The target is a bacterial enamine/imine deaminase.

Target sequence: MKKVICSQKAPGAIGPYSQAIEANGMIFVSGQLPIDATTGQMAEGAEAQARQSLENIKHILGEAGLTMANIVKTTVFLQDMSLFADMNKVYATYFDGDFPARSAVAVKALPKDALVEIECIAVR

Starting minibinder sequence: SFRNLSADDAQRYLERRMARRGLRLARRQALRYEYTGDPAYLFRFANRRGRIAAVAVADPKGIYINYLD

A model of the two together, with the target as the first chain:
């Protein structure tokens, strides 16, 4: 019924969750903190964090044979709305056609004091 | 100098840079940042097979380029 998707090129799941789950042709990708899986280091600044979160998503979708073009919904979590323009500038460059549906919101806090975290839903 | 860069100035710069990679402008699109209202322009560049291979955004702070696989 459901299939666990895991990429070694994105941060591993270190808690009671999966990196991503596929069910019925839909892929649900856990929120990606902007951590480089090879170094364990968090990117600095909102532009670099948006890039790293989106690269992690790209790697995870790649394990399922999908690309960023398969994304139908994203949710962008920001430490503060003042970071929106820096995030959005990078975000816009990850899609080669129509953009996914999106929510972008500021939150009280993100894990590890991240500035940006991004999750998505993709379809085959 | 990059502050208040016109869409045409950004396009000329990007076209010169992308031509060295064999990429041509496929689409230019005005964007509006939801919460700031700042002007921004998206540029999509295609390779010789017609696939989008680079996407750039130009805004008052500068130009950001992402090269796609």

None of these binders was made or assayed; all structures and outcomes are computed predictions.

## Variant 1: Y33D/V55R/Y67P

In the starting binder, Y33 on strand 1 rests against target A85 and N88, V55 on strand 3 touches target T93, and loop residue Y67 has no stable partner. The variant ranks higher and becomes the working design.

D33 lies against target F84 and A85, while R55 keeps the T93 contact and adds a salt bridge to target D96. P67 meets target R51, and neighboring binder L68 now reaches target R51 and E55. Binder R44 loses its hold on target G97, and binder D59 its packing with target K89. The new charge pair and better-seated loop probably outweigh these losses, though no change is isolated.

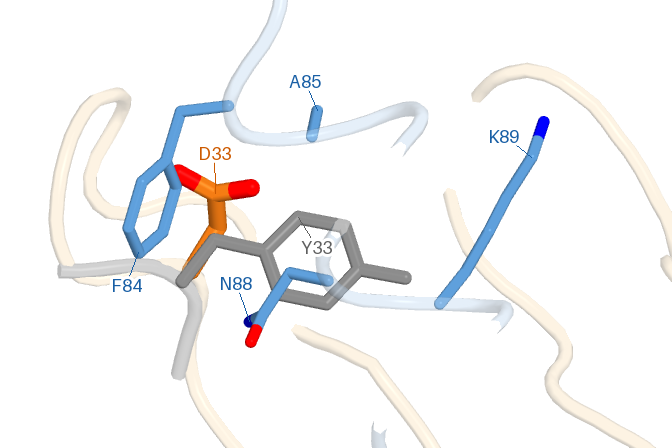
Binder change Y33D, with the old side chain in gray, the new one in orange, and target F84, A85, N88 and K89 in blue. Each close-up shows one of several predicted models, with close polar atoms joined by dashes; the text counts only contacts that most of the models share.

## Variant 2: L42V/L68K

Binder L42 on strand 2 contacts target A92 and T93, and L68 in the terminal loop contacts target R51 and E55. The result is a predicted gain, and both changes are carried forward.

V42 only grazes target A92, K68 keeps the leucine's partners, and binder D33 gains a hydrogen bond to target N88. Lysine may suit the charged surface around target E55 better than leucine does, although no salt bridge appears.

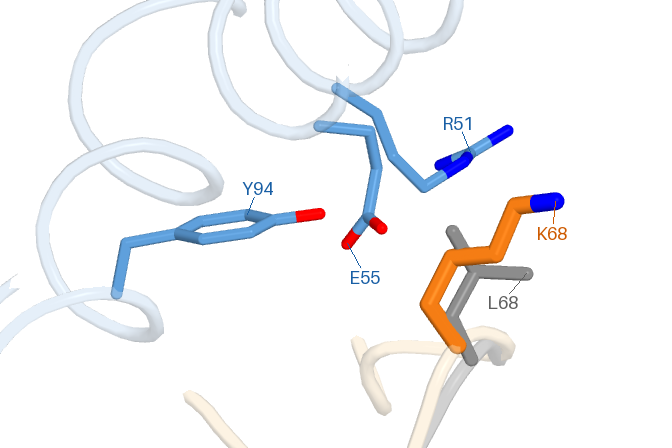
Binder change L68K beside target R51, E55 and Y94.

## Variant 3: R49S/R55I/P67Y

Binder loop residue R49 makes no lasting target contact, R55 touches target T93 and pairs with D96, and P67 sits against target R51. This variant ranks far lower, and the working design stands.

I55 touches target T93 and D96 but cannot form a salt bridge, and neither S49 nor Y67 engages the target. Binder R44 also trades its salt bridge with D96 for a backbone hydrogen bond. Leaving that aspartate unpaired and loosening the terminal loop are plausible causes.

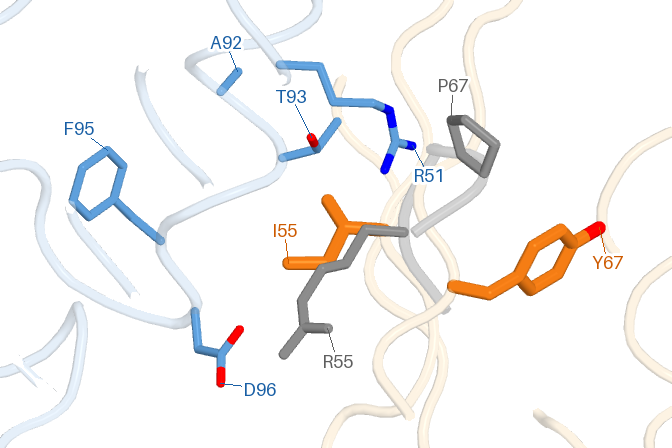
Binder changes R55I/P67Y with target R51, T93 and D96.

## Variant 4: S6N/A40L

Neither binder S6, in a loop, nor A40, on strand 2, is in steady contact with the target. The pair ranks higher, making this the working design.

N6 remains unengaged, while L40 brushes target N88, K89 and A92. The larger side chain may fill a little space beside this target helix, but such faint contacts do not clearly explain the gain.

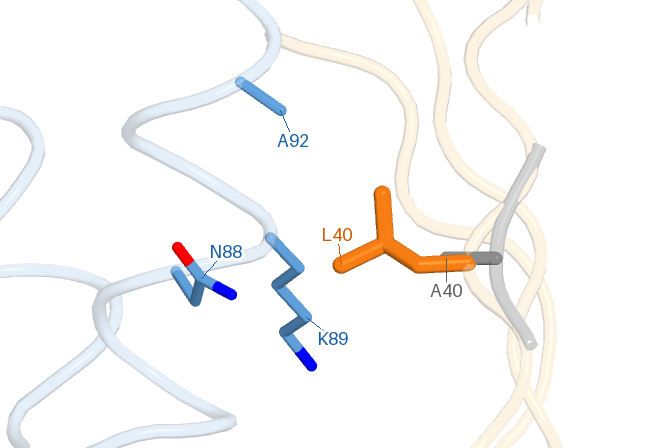
Binder change A40L near target N88, K89 and A92.

## Variant 5: D33E/I52V

Binder D33 contacts target F84 and A85 and hydrogen-bonds to N88, while loop residue I52 leans on target D96. These changes give a predicted loss and are not kept.

E33 and V52 retain the same partners, so the contacts leave the result unexplained. A longer acid or a smaller hydrophobic residue may simply fit less closely.

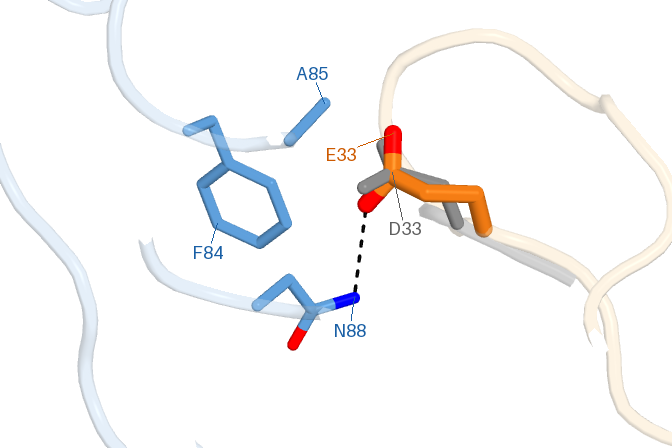
Binder change D33E with target F84, A85 and N88.

## Variant 6: E34D/R55I

Binder loop residue E34 touches target F84, hydrogen-bonds to N88 and forms a salt bridge with R102. Binder R55 contacts target T93 and pairs with D96. The variant ranks lower and is set aside.

D34 holds on to target F84 and R102 but loses N88, probably through its shorter reach. I55 retains only target T93, and the salt bridge from binder R44 to target D96 disappears as well. Either change could account for the loss.

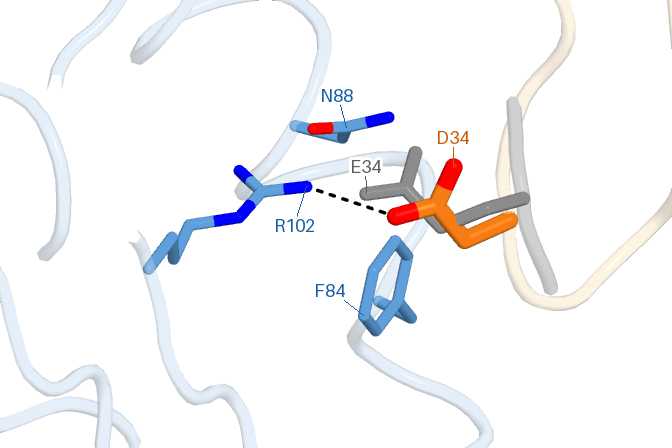
Binder change E34D beside target F84, N88 and R102.

## Variant 7: V42L/R44Q/I52T

On binder strand 2, V42 grazes target A92, and R44 hydrogen-bonds to the backbone of target F95 and pairs with D96. Binder I52 also touches D96. A large predicted loss follows, leaving the working design unchanged.

L42 reaches target T93. Q44 keeps the backbone bond but offers target D96 a neutral hydrogen bond in place of the salt bridge, and T52 scarcely reaches that residue. This suggests that hydrogen bonding alone cannot replace the charge and packing around D96.

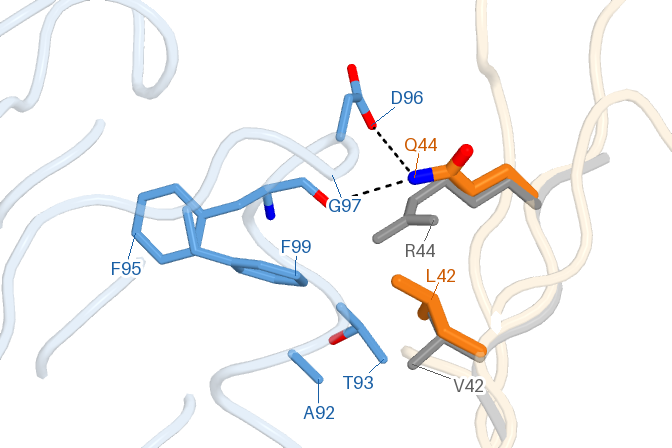
Binder changes V42L/R44Q with target A92, T93, F95 and D96.

## Variant 8: D33N/R44M

Binder D33 engages target F84, A85 and N88, and R44 engages the target F95 backbone and D96. With both charges removed, the variant ranks far lower and is discarded.

N33 touches only target F84, and binder E34 also loses its bond to target N88. M44 lies against target D96 and G97 without polar bonds. Binder R27 and Q29 pick up contacts with G97, apparently too little to offset the weakened polar networks.

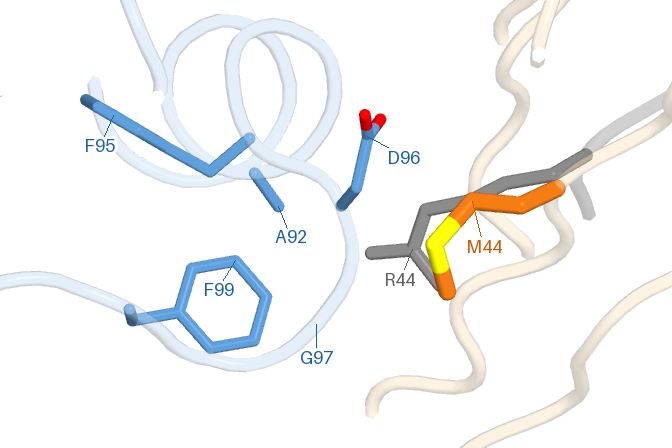
Binder change R44M near target F95, D96 and G97.

## Variant 9: D33I/E34F

The adjacent binder acids D33 and E34 both touch target F84 and hydrogen-bond to N88, and E34 pairs with target R102. The predicted loss is large, and neither change is retained.

I33 keeps only target F84, and F34 finds no stable partner. Despite its phenylalanine, this target patch seems to favor polar groups that can satisfy N88 and R102.

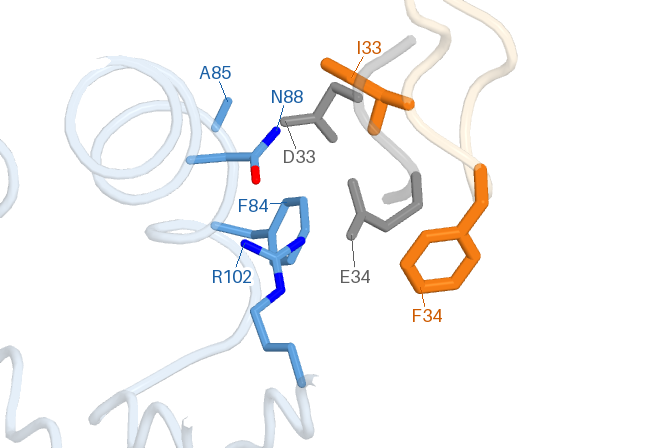
Binder changes D33I/E34F with target F84, A85, N88 and R102.

## Variant 10: Q29L/T36I

Binder Q29 on strand 1 lightly touches target F99, and loop residue T36 skims target A85. The variant ranks far lower than the working design and is dropped.

L29 and I36 make the same marginal contacts, and binder L40 settles against target K89, so the interface offers no clear explanation. The added hydrophobic side chains might instead disturb the binder's own conformation.

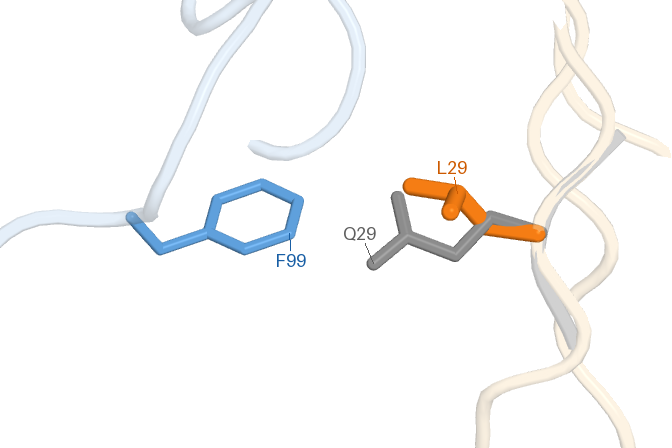
Binder change Q29L beside target F99.

## Variant 11: V57K/Y64A

Binder V57 on strand 3 contacts target K89. Y64 on strand 4 spans target E47, K89, V90 and T93 and hydrogen-bonds to R51. Replacing both brings a large predicted loss, so the working design stays.

The variant cannot be placed reliably on the target, and its contacts are unknown. Alanine would remove a ring that bridges two target helices, and lysine would put a positive charge near target K89. Either could destabilize the complex.

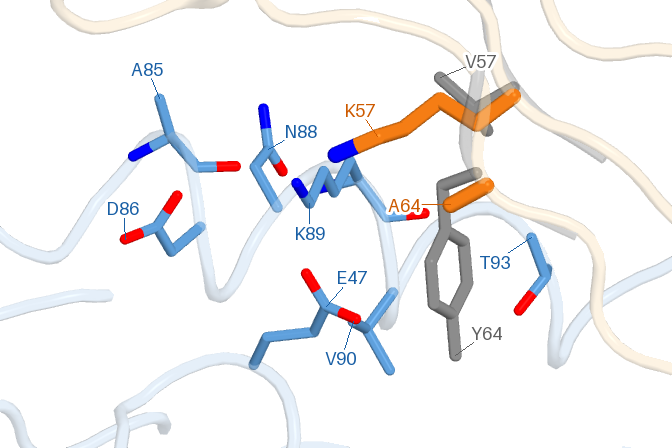
Binder changes V57K/Y64A, laid onto the working design's pose, with target E47, K89, V90 and T93.

## Variant 12: I52H/A56T

Binder I52 rests on target D96, while A56 on strand 3 just reaches target T93. This combination ranks far lower and is not adopted.

H52 makes only faint contact with D96, and T56 remains marginal. Binder R55 gives up its D96 salt bridge and bonds to the target T93 backbone. Weaker engagement of D96 is again a likely contributor.

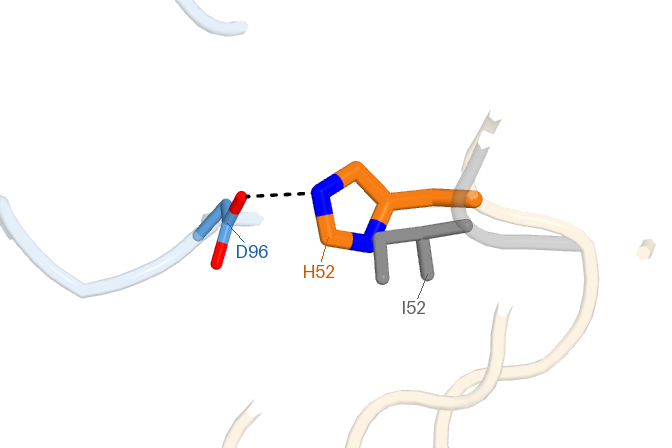
Binder change I52H next to target D96.

## Variant 13: D59S/K61R

Binder D59 on strand 3 brushes target K89, and loop residue K61 forms a salt bridge with target D86. The ranking is essentially unchanged, and the working design is retained.

S59 has no steady partner. R61 preserves the salt bridge and adds contact with target A85, but brings its charge close to target K89. The extra packing and the repulsion may roughly cancel.

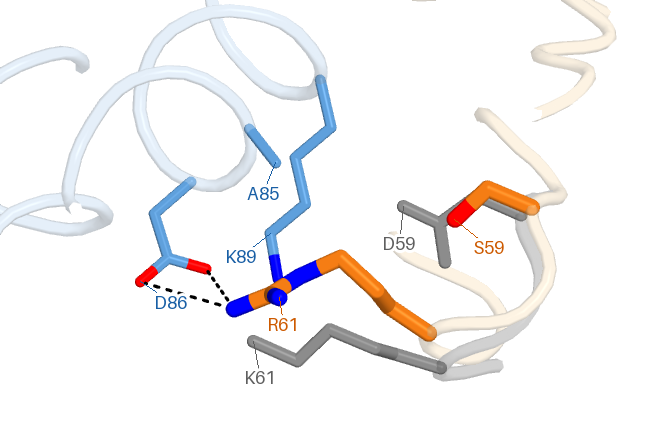
Binder changes D59S/K61R with target A85, D86 and K89.

## Variant 14: Q29I/E34L

Binder Q29 grazes target F99, and E34 engages target F84, N88 and R102. The outcome is a predicted loss, and the changes are left behind.

Neither I29 nor L34 holds a target contact. Binder D33 also loses its bond to target N88, and binder R44 exchanges its target D96 salt bridge for backbone hydrogen bonds. Removal of the glutamate's polar interactions is a reasonable explanation, consistent with the other replacements at position 34.

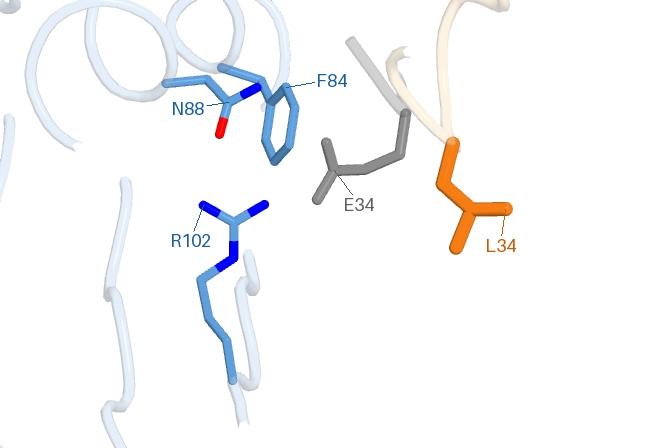
Binder change E34L near target F84, N88 and R102.

## Variant 15: R55K/Y64F

Binder R55 touches target T93 and pairs with D96, while Y64 contacts target E47, K89, V90 and T93 and hydrogen-bonds to R51. The variant ranks lower and does not replace the working design.

K55 keeps the arginine's interactions and adds target Y94, though binder R44 loses its own salt bridge to D96. F64 retains only target V90 and T93. The tyrosine hydroxyl probably helps anchor the ring near target R51, but its effect cannot be separated from that of R55K.

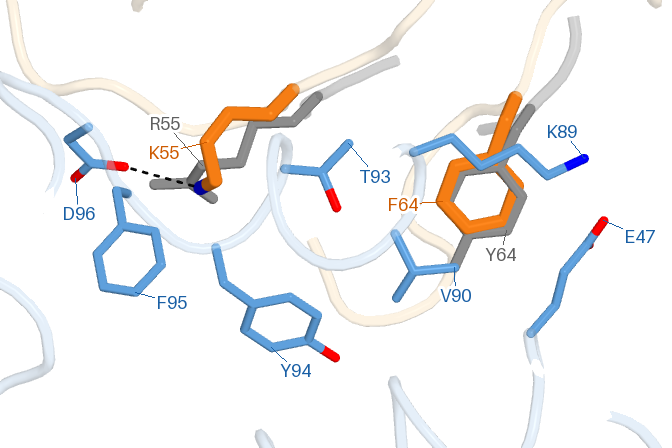
Binder changes R55K/Y64F with target E47, K89, V90, T93, Y94 and D96.

## Variant 16: D33Y/R49S

Binder D33 lies against target F84 and A85 and bonds to N88, whereas R49 has no lasting target partner. The changes produce a large predicted loss and are not carried forward.

Y33 touches only target N88, and the hydrogen bonds to that residue from binder positions 33 and 34 vanish. This points to a preference for the small acid. However, S49, though still unengaged, also occurs in variant 3 and may carry a cost of its own.

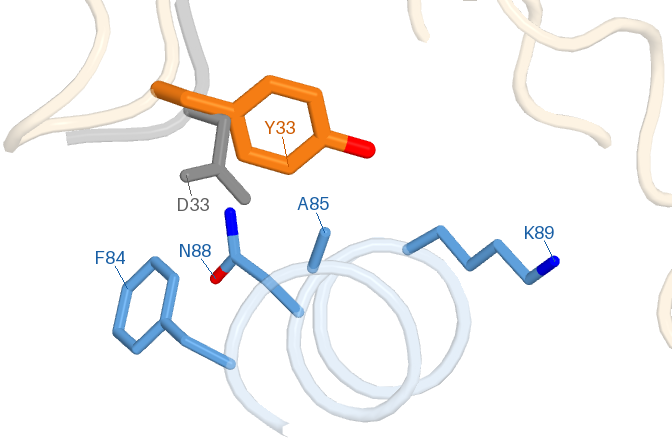
Binder change D33Y beside target F84, A85, N88 and K89.

## Variant 17: R44L/P67H

Binder R44 bonds to the target F95 backbone and pairs with D96, and P67 rests against target R51. The variant ranks far lower, so the working design is kept.

L44 touches D96 without either polar interaction, and H67 has no stable contact. Binder Y64 loses target E47 and K89, and binder N66 loses its hydrogen bond to target Y94. New contacts from binder R27 and Q29 around target G97 and D98 suggest a shift in pose that fails to compensate.

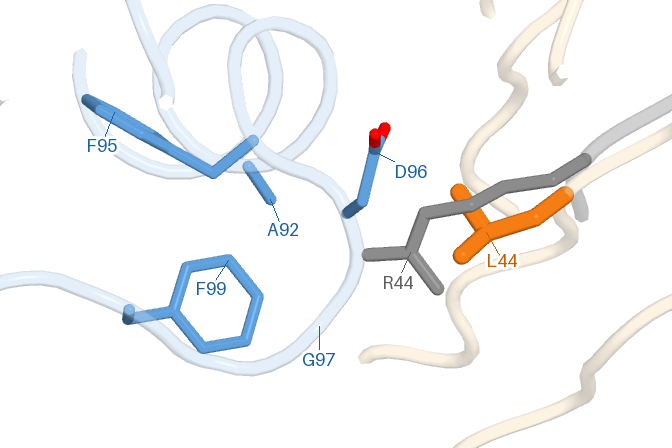
Binder change R44L with target F95, D96 and G97.

## Final design and target preferences

The best design overall is variant 4, which carries S6N/Y33D/A40L/L42V/V55R/Y67P/L68K. It ranks far higher than the starting binder, and its interface is predicted with confidence.

Final sequence: SFRNLNADDAQRYLERRMARRGLRLARRQALRDEYTGDPLYVFRFANRRGRIAARAVADPKGIYINPKD

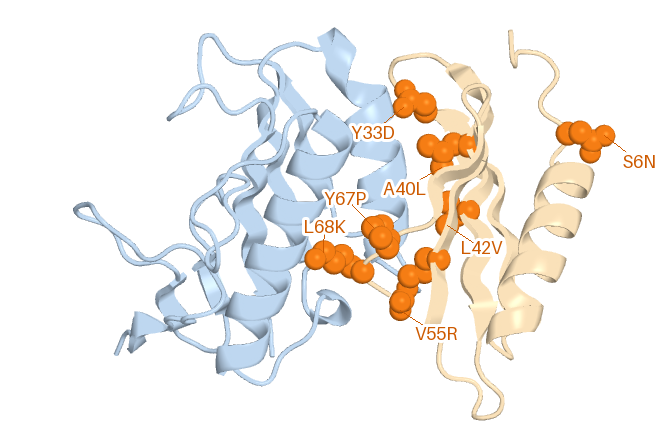
The final complex, with the target in pale blue, the binder in pale orange, and side chains that differ from the start as orange spheres.

The predictions favor a binder that matches the target's charges around an aromatic anchor, although every variant combines changes and individual roles remain inferences. Target D96 is best served by arginines at binder positions 44 and 55, with isoleucine at 52 alongside. Near target F84, N88 and R102, the preference is for aspartate at binder position 33 and glutamate at 34. Tyrosine at binder position 64 supplies the anchor, lying across two target helices and bonding to target R51. Binder P67 and K68 extend the interface over target R51 and E55, and either lysine or arginine at position 61 can pair with target D86. Binder R27, L31, Y35 and N66 also contact the target but are never varied.

The predictions disfavor removing the charges at binder positions 33, 34, 44 and 55, or trimming Y64. Even conservative replacements at 33, 34 and 55 occur in lower-ranking variants, so length and shape appear to matter along with charge. Replacing polar residues with hydrophobic ones is also disfavored, even beside target F84 and F99.